Editing a minibinder against a Bacteroidota N-hydroxyarylamine O-acetyltransferase

Our target is an N-hydroxyarylamine O-acetyltransferase from Bacteroidota.

Target sequence: MNPLPYLARLQYTAQPAVNLSTLRELQAAHLLRVPFENLDIHLGRRIELAGSYAKIVGQGRGGFCYELNGAFAELLRALGFTVRLISARVHTSAGEFGPEFDHMACLVTLPGTDYLVDVGFGEFSLGPLALTLDVEQEDPRGQFRLRRHDAHYLVVEKFDGRRFQPEYLFQETPREVAEFAAMCHFHQTSPESHFTRKRLCTRPTLTGRVTITGHTLRIKDGANLTETELVDPAEFDRALYQYFEIRL

Starting binder: SEEVDEEFKKILSKFSEKELEAAKFLIRFFKYFDISKEKAIELLKLLKKGSELSKKIREEKKDLVKEHAKLQGKYSDELIKLFFKLLRKEN

The predicted pose of the binder on its target:
Amino acid sequence: MNPLPYLARLQYTAQPAVNLSTLRELQAAHLLRVPFENLDIHLGRRIELAGSYAKIVGQGRGGFCYELNGAFAELLRALGFTVRLISARVHTSAGEFGPEFDHMACLVTLPGTDYLVDVGFGEFSLGPLALTLDVEQEDPRGQFRLRRHDAHYLVVEKFDGRRFQPEYLFQETPREVAEFAAMCHFHQTSPESHFTRKRLCTRPTLTGRVTITGHTLRIKDGANLTETELVDPAEFDRALYQYFEIRL
Amino acid sequence: SEEVDEEFKKILSKFSEKELEAAKFLIRFFKYFDISKEKAIELLKLLKKGSELSKKIREEKKDLVKEHAKLQGKYSDELIKLFFKLLRKEN
Repeated sequence: MNPLPYLARLQYTAQPAVNLSTLRELQAAHLLRVPFENLDIHLGRRIELAGSYAKIVGQGRGGFCYELNGAFAELLRALGFTVRLISARVHTSAGEFGPEFDHMACLVTLPGTDYLVDVGFGEFSLGPLALTLDVEQEDPRGQFRLRRHDAHYLVVEKFDGRRFQPEYLFQETPREVAEFAAMCHFHQTSPESHFTRKRLCTRPTLTGRVTITGHTLRIKDGANLTETELVDPAEFDRALYQYFEIRL
Repeated sequence: SEEVDEEFKKILSKFSEKELEAAKFLIRFFKYFDISKEKAIELLKLLKKGSELSKKIREEKKDLVKEHAKLQGKYSDELIKLFFKLLRKEN
């Protein structure tokens, strides 16, 4: 895969090198420039994970976790990083953890330690999290901690203002893209998946977040929250272009 | 220097309590990427200008979707561009 068009998509102009500084910059750029979105599901377009580069880079689109982290892993590999995909079991509102392959993330190996890298989970860290257990890690998006969950799983946790809450379980076991195909299909087709219920397009900003959910535009800018109804398809299309540079 | 420190404090003193929350997010980025106070002042000035324009538009009760979209898009993009430009020209 040619990394130069992808770097241009991220507006990344520095000379990339295989180190933590470059990894931090690329992850931040990806989160700020490439939205999380499920729009193809609601257009009846089948998502093929082999097509993620062409969609994200060529069409200026985003994607959901499999597309975002799958494509980002390929960019990092093309730049010379050592990267493996991992399966994650997402913490649910019921207090349980979902199935294997419910989420995809990356582990990146650098001298000294591995890093958990995720550009596809929504409200998560801006930068890589060191795979160092029981250490609180500061990030522009909050405080995070990795811990041993049991004999088989690690857990990544995020501080909610009162306590650390689990986000997802994972194993360090490397996974292939093809192993995610069944869960990717489930999330595109099942009425039990949240992704089939409402259109979603969201990205962080340096001061907050912009989100379209269904017919609602939400703009958070520090303490200020604005919600506006997108009354018709033309308003939806204009907001989508103006905030995300997406044309369907 | 003391001149830069005083300008940094002066800029922050112009932010309301609500505006300071947006500035706090931006300051976390400064710290995370080791952006100097001199360069941070440029970003804070841009943030303050955007906040003042956004307040003026809300008070006039214009079509918030159109005007807020234009303002947010412009200032978000400019902040991101300036942020990465400043990271690259540390020489």

Every structure and binding outcome here is computed rather than measured.

We begin with the starting binder as our template, the best design so far, and make the edits K18S and F84V. K18, in helix 2, grazes target A223 and N224, while F84, in helix 4, rests against target A29 and L32. In this binder, the pair is predicted to reduce binding. The variant cannot be placed reliably on the target, so we have no new contacts to inspect, and neither edit is kept.

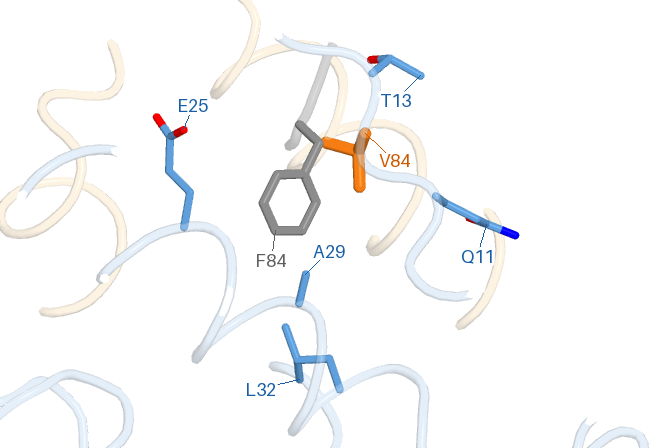
F84V, with the old side chain in gray, the new one in orange, and target Q11, T13, E25, A29 and L32 in blue. These views use one predicted model apiece and draw its polar contacts as dashes; the text follows the consensus of the predictions, so the two can differ.

Next comes F33N, in helix 2, where the phenylalanine lies against target R24, E25 and A28. This variant's affinity is estimated to be far lower than the template's. No trustworthy binding position emerges. A small, polar asparagine probably cannot cover that target helix as the ring does.

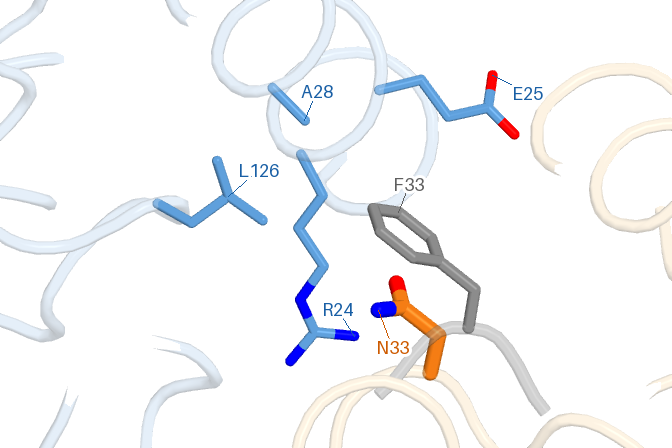
F33N beside target R24, E25, A28 and L126.

Now take H68F with R88D, both in helix 4. H68 brushes target T226, while R88 touches target A14 and forms a salt bridge with target E25. Predicted binding remains comparable, so the template stays. F68 settles against T226, and D88 meets target T13 and A14, hydrogen bonding to the latter's backbone. Binder N91 also bonds to target E25, and these gains may offset the lost bridge.

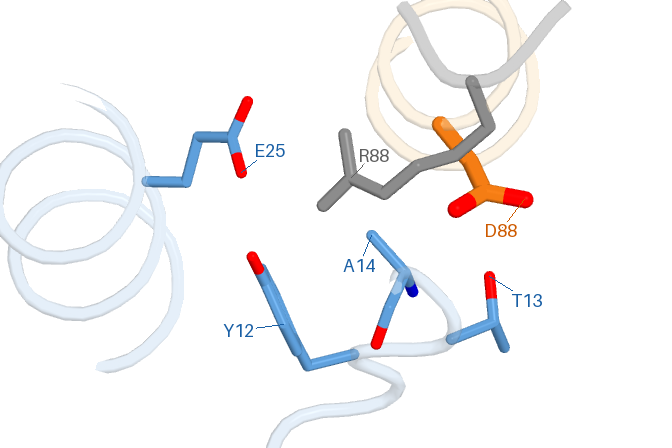
R88D with target Y12, T13, A14 and E25.

What about F84V alone, replacing the ring that meets target A29 and L32? The prediction is impaired binding. Again the binder has no dependable placement, and we learn that this edit hurts without K18S. Valine is hydrophobic, but it is probably too short to fill the same space.

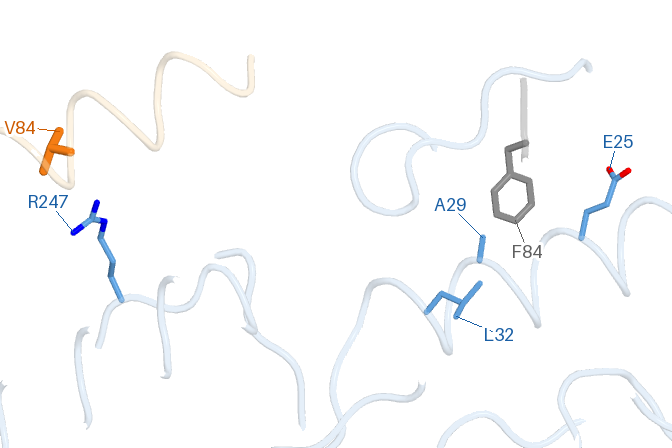
F84V laid onto the earlier design's pose, near target E25, A29, L32 and R247.

In helix 2 we try K18E and A22G, where the lysine skims target A223 and N224 and the alanine sits against target T207. In this binder, the edits are not expected to alter binding, and we leave them behind. E18 contacts N224 and makes a backbone hydrogen bond with A223, but G22 hardly reaches T207, and binder E21 loses target G222 and A223. Gains and losses seem to cancel.

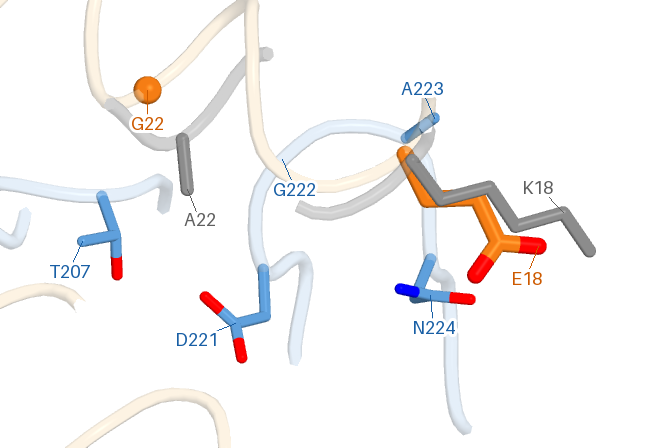
K18E and A22G with target T207 and D221 through N224.

H68K changes the histidine that lightly touches target T226. The variant's affinity is estimated to be higher than the template's, and it becomes our new template. The lysine touches T226 just as lightly, so the contacts do not explain the gain.

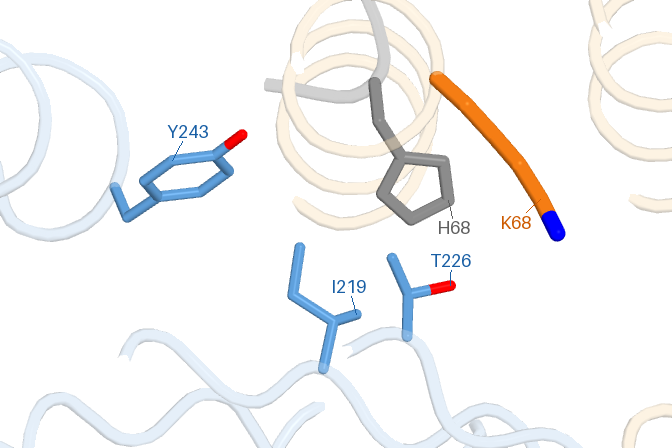
H68K near target I219, T226 and Y243.

E90P falls in the loop at the binder's tail, where the glutamate has no lasting contact with the target. Predicted binding improves, and we carry the edit forward. Proline makes no lasting contact either, but binder D77 switches its salt bridge from target R33 to target R203. A stiffer tail might adjust how helix 4 sits, though that is a guess.

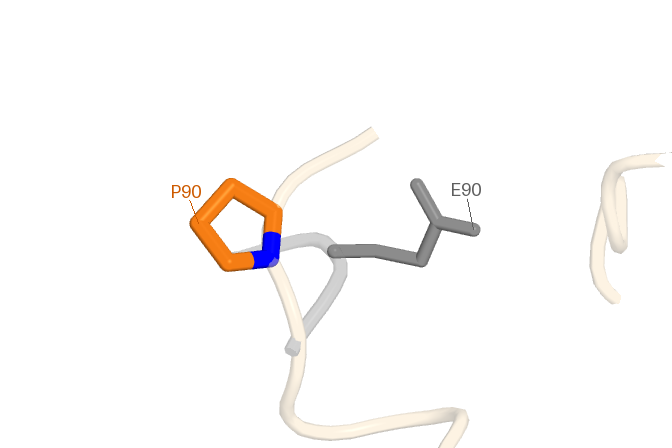
E90P, with no target residue close enough to draw.

Now we combine F29L and F33L in helix 2. In this template, F29 touches target L126, P140 and L206, and F33 touches target R24, E25, A28 and L126. The calculation gives severely impaired binding. Of those partners, L29 keeps only L126, and L33 only R24 and E25. Leucine seems to lack the reach and flat surface of the rings, although we cannot divide the blame between the edits.

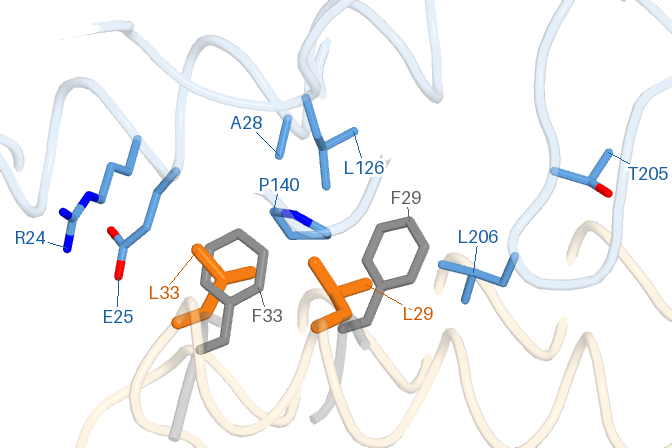
F29L and F33L among target R24, E25, A28, L126, P140 and L206.

In helix 4 we try L79F with R88Y. L79 leans on target L206, and R88, in this template, only grazes target T13. Together, the edits are predicted to reduce binding. F79 still meets L206, and Y88 lies against target Q11, Y12 and E25, but binder D77 loses its bridge to target R203. The two rings may reposition the helix at that bridge's expense.

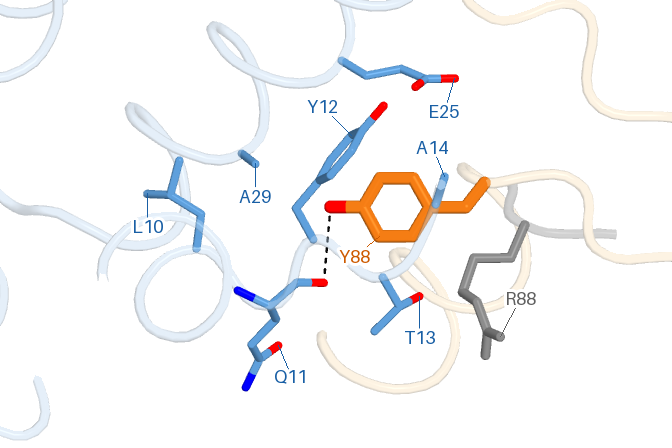
R88Y with target L10 through A14, E25 and A29.

F84A removes the ring that now covers target A28, A29 and L32. Estimated affinity is lower than the template's. Alanine holds no stable contact, the binder shifts, and contacts with target L126, P140 and E235 are lost. Taken with the valine result, this suggests that a large side chain here helps seat the whole binder.

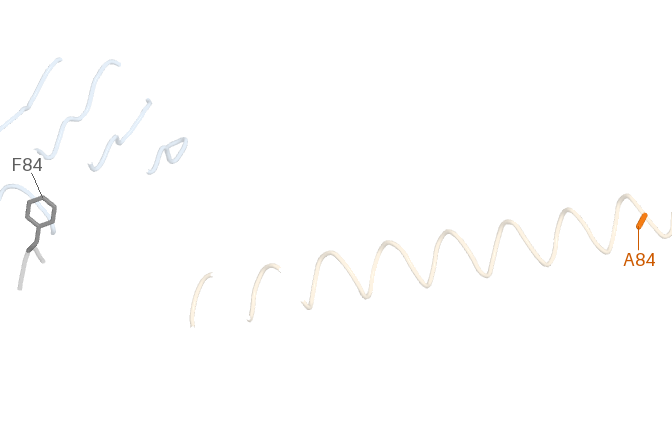
F84A, with the old binder laid onto the new pose and no target residue close enough to draw.

Next are F25L and S51F. F25, in helix 2, rests on target T207, while S51, in helix 3, has no regular partner on the target. Modelled binding improves, and both edits join the template. L25 keeps the T207 contact, and F51 just reaches target D221 and N224. Position 25 apparently does not need a ring, but either edit could be responsible for the gain.

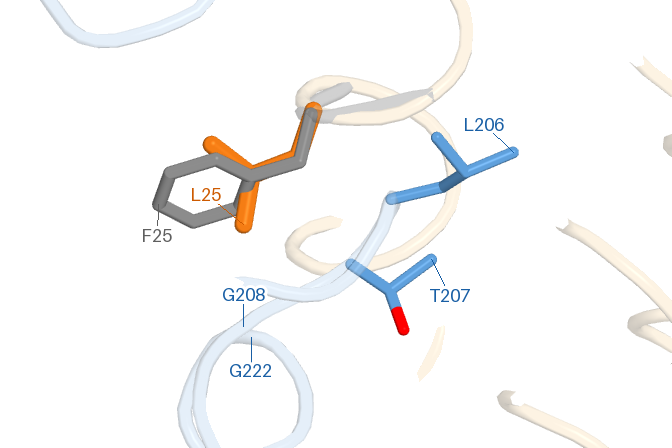
F25L beside target L206, T207, G208 and G222.

Back in helix 4, we pair G73D with R88K. G73 skims target I219 and Y243, and R88 once again touches target A14 and bridges to target E25. The computed result is impaired binding. D73 contacts target Q242, K88 scarcely reaches target T13, and binder A69 and K70 lose their backbone hydrogen bonds to Y243. Crowding by the aspartate could be the cause, as could the lost bridge, though an earlier variant tolerated that loss.

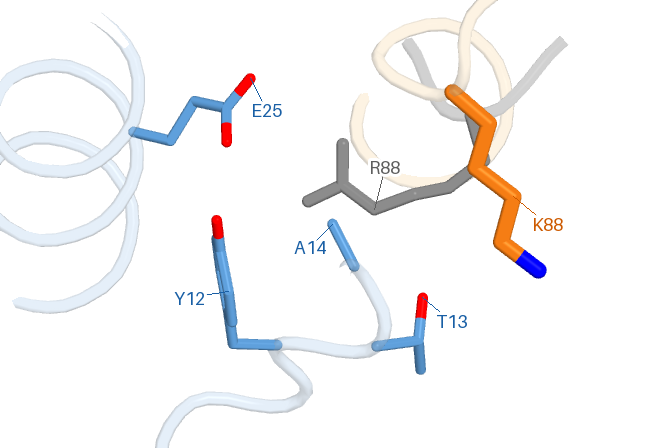
R88K with target Y12, T13, A14 and E25.

I27L, in helix 2, and L64G, in a loop, change two residues that make no consistent contact with the target. In this binder, they are predicted to boost binding, so we keep both. Neither new residue engages the target, and binder F84 even loses its contact with target A28. The contacts offer no explanation, and the effect may lie within the binder's own fold.

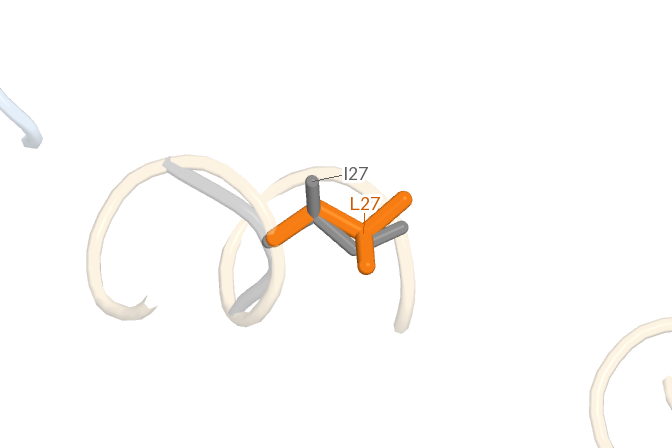
I27L, with no target residue near enough to show.

Consider F29R with F51L. F29 spans target L126, P140 and L206, and F51 now rests on target D221. This variant's affinity is estimated to be far below the template's. Both new residues keep those partners, and R29 even hydrogen bonds to the backbone of L206. But it brings a positive charge onto a hydrophobic patch, close to the target's positive R141. That is the likelier culprit, although the edit is not tested alone.

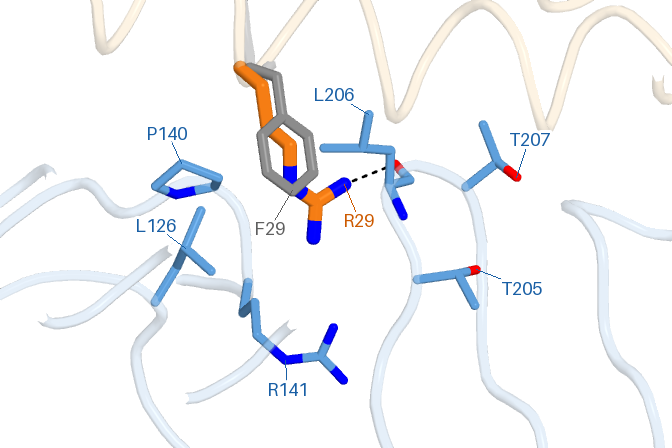
F29R among target L126, P140, R141 and T205 through T207.

A69L changes a helix 4 alanine whose backbone hydrogen bonds to target Y243. Predicted binding deteriorates. Leucine presses against target A239 and Y243, but the backbone bonds to Y243 from binder positions 69 and 70 disappear, as does the salt bridge from binder K66 to target E235. The extra bulk probably disturbs a close fit.

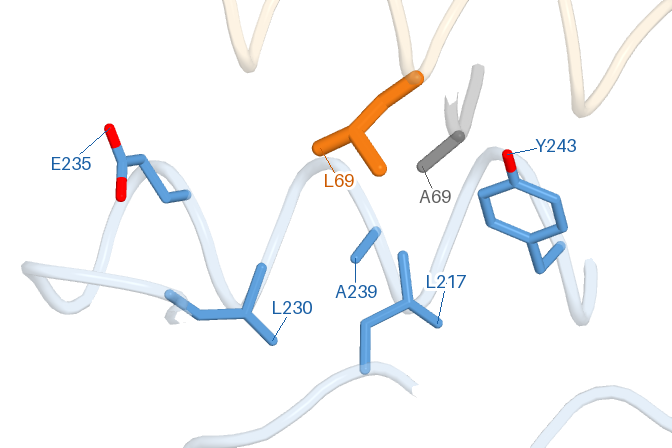
A69L, with the old binder laid onto the new pose, near target L217, L230, E235, A239 and Y243.

Further along that helix, F83I replaces a ring lying against target L206. The prediction is greatly impaired binding. Isoleucine still touches L206, but binder F29, F33 and F51 lose target P140, L126 and D221, respectively. The ring may support the surrounding interface in a way that a shorter, branched side chain cannot.

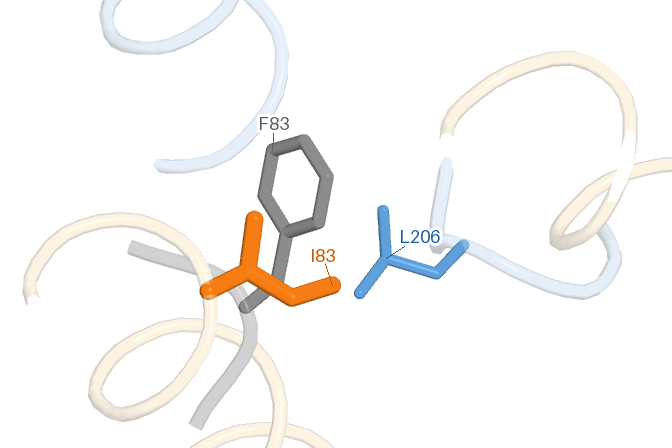
F83I beside target L206.

In helix 3 we make L53A and S54Q, where neither original residue holds a contact with the target. In this binder, the pair is expected to boost binding, and it enters the template. A53 still has no partner, Q54 brushes target D221 and N224, and binder K66 gains a hydrogen bond to the backbone of target E229. Those additions may help, but we cannot credit either edit alone.

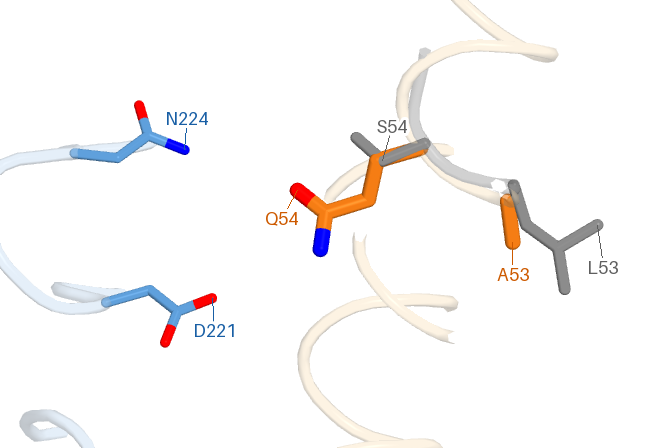
L53A and S54Q with target D221 and N224.

Now we pair S36T with A69F. S36 sits in a loop with no stable target contact, and A69 has its backbone bond to target Y243. Affinity is estimated to be lower than the template's. T36 gains no partner, while F69 keeps the bond and contacts target L217, T228, L230, A239 and Y243. However, binder K66 loses target T228, E229 and E235, and binder D77 comes near the like charge of target E245. As with leucine, bulk at position 69 seems to cost more nearby than it gains.

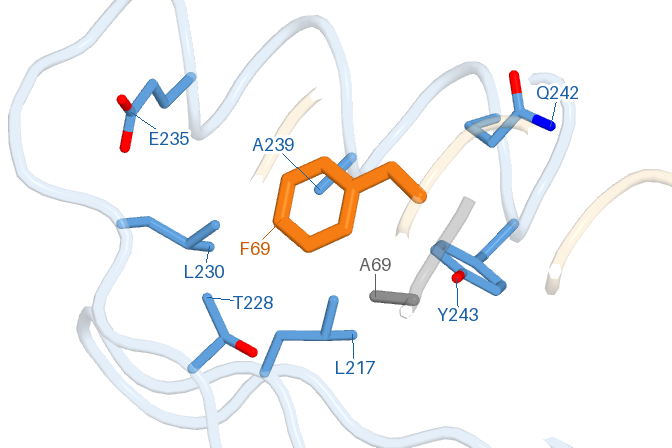
A69F, with the old binder laid onto the new pose, among target L217, T228, L230, E235, A239, Q242 and Y243.

Our best design therefore carries F25L, I27L, S51F, L53A, S54Q, L64G, H68K and E90P. It is predicted to bind far better than the starting binder, and its interface is modelled with confidence.

Final binder: SEEVDEEFKKILSKFSEKELEAAKLLLRFFKYFDISKEKAIELLKLLKKGFEAQKKIREEKKDGVKEKAKLQGKYSDELIKLFFKLLRKPN

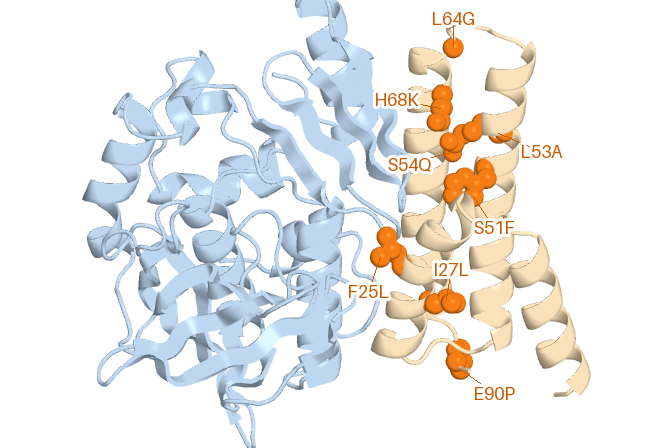
The whole final complex, with the target in pale blue, the binder in pale orange, and side chains that differ from the start as orange spheres.

So what does this target want? The predictions favor large aromatic side chains at binder positions 29, 33, 83 and 84. F29 covers target L126, P140 and L206, and F83 joins binder L26, L79 and I80 around that same L206. F33 and F84 lie along the target helix that includes R24 and L32. Single edits support the rings at 33, 83 and 84, while the case for 29 rests on paired edits. At binder position 25, leucine is enough.

Around that core, the predictions favor a close polar fit. That means a small residue at binder position 69, and perhaps at 73, with backbone hydrogen bonds to target Y243. The best design also has salt bridges from binder K66, D77 and R88 to target E235, R203 and E25, respectively, though the last appears replaceable.

They argue against shrinking the core rings, adding bulk at binder position 69 and, probably, placing a positive charge near target R141. Extra contacts alone do not ensure better predicted binding. The favored variants leave the core rings in place and change residues at the edge of the interface or away from it.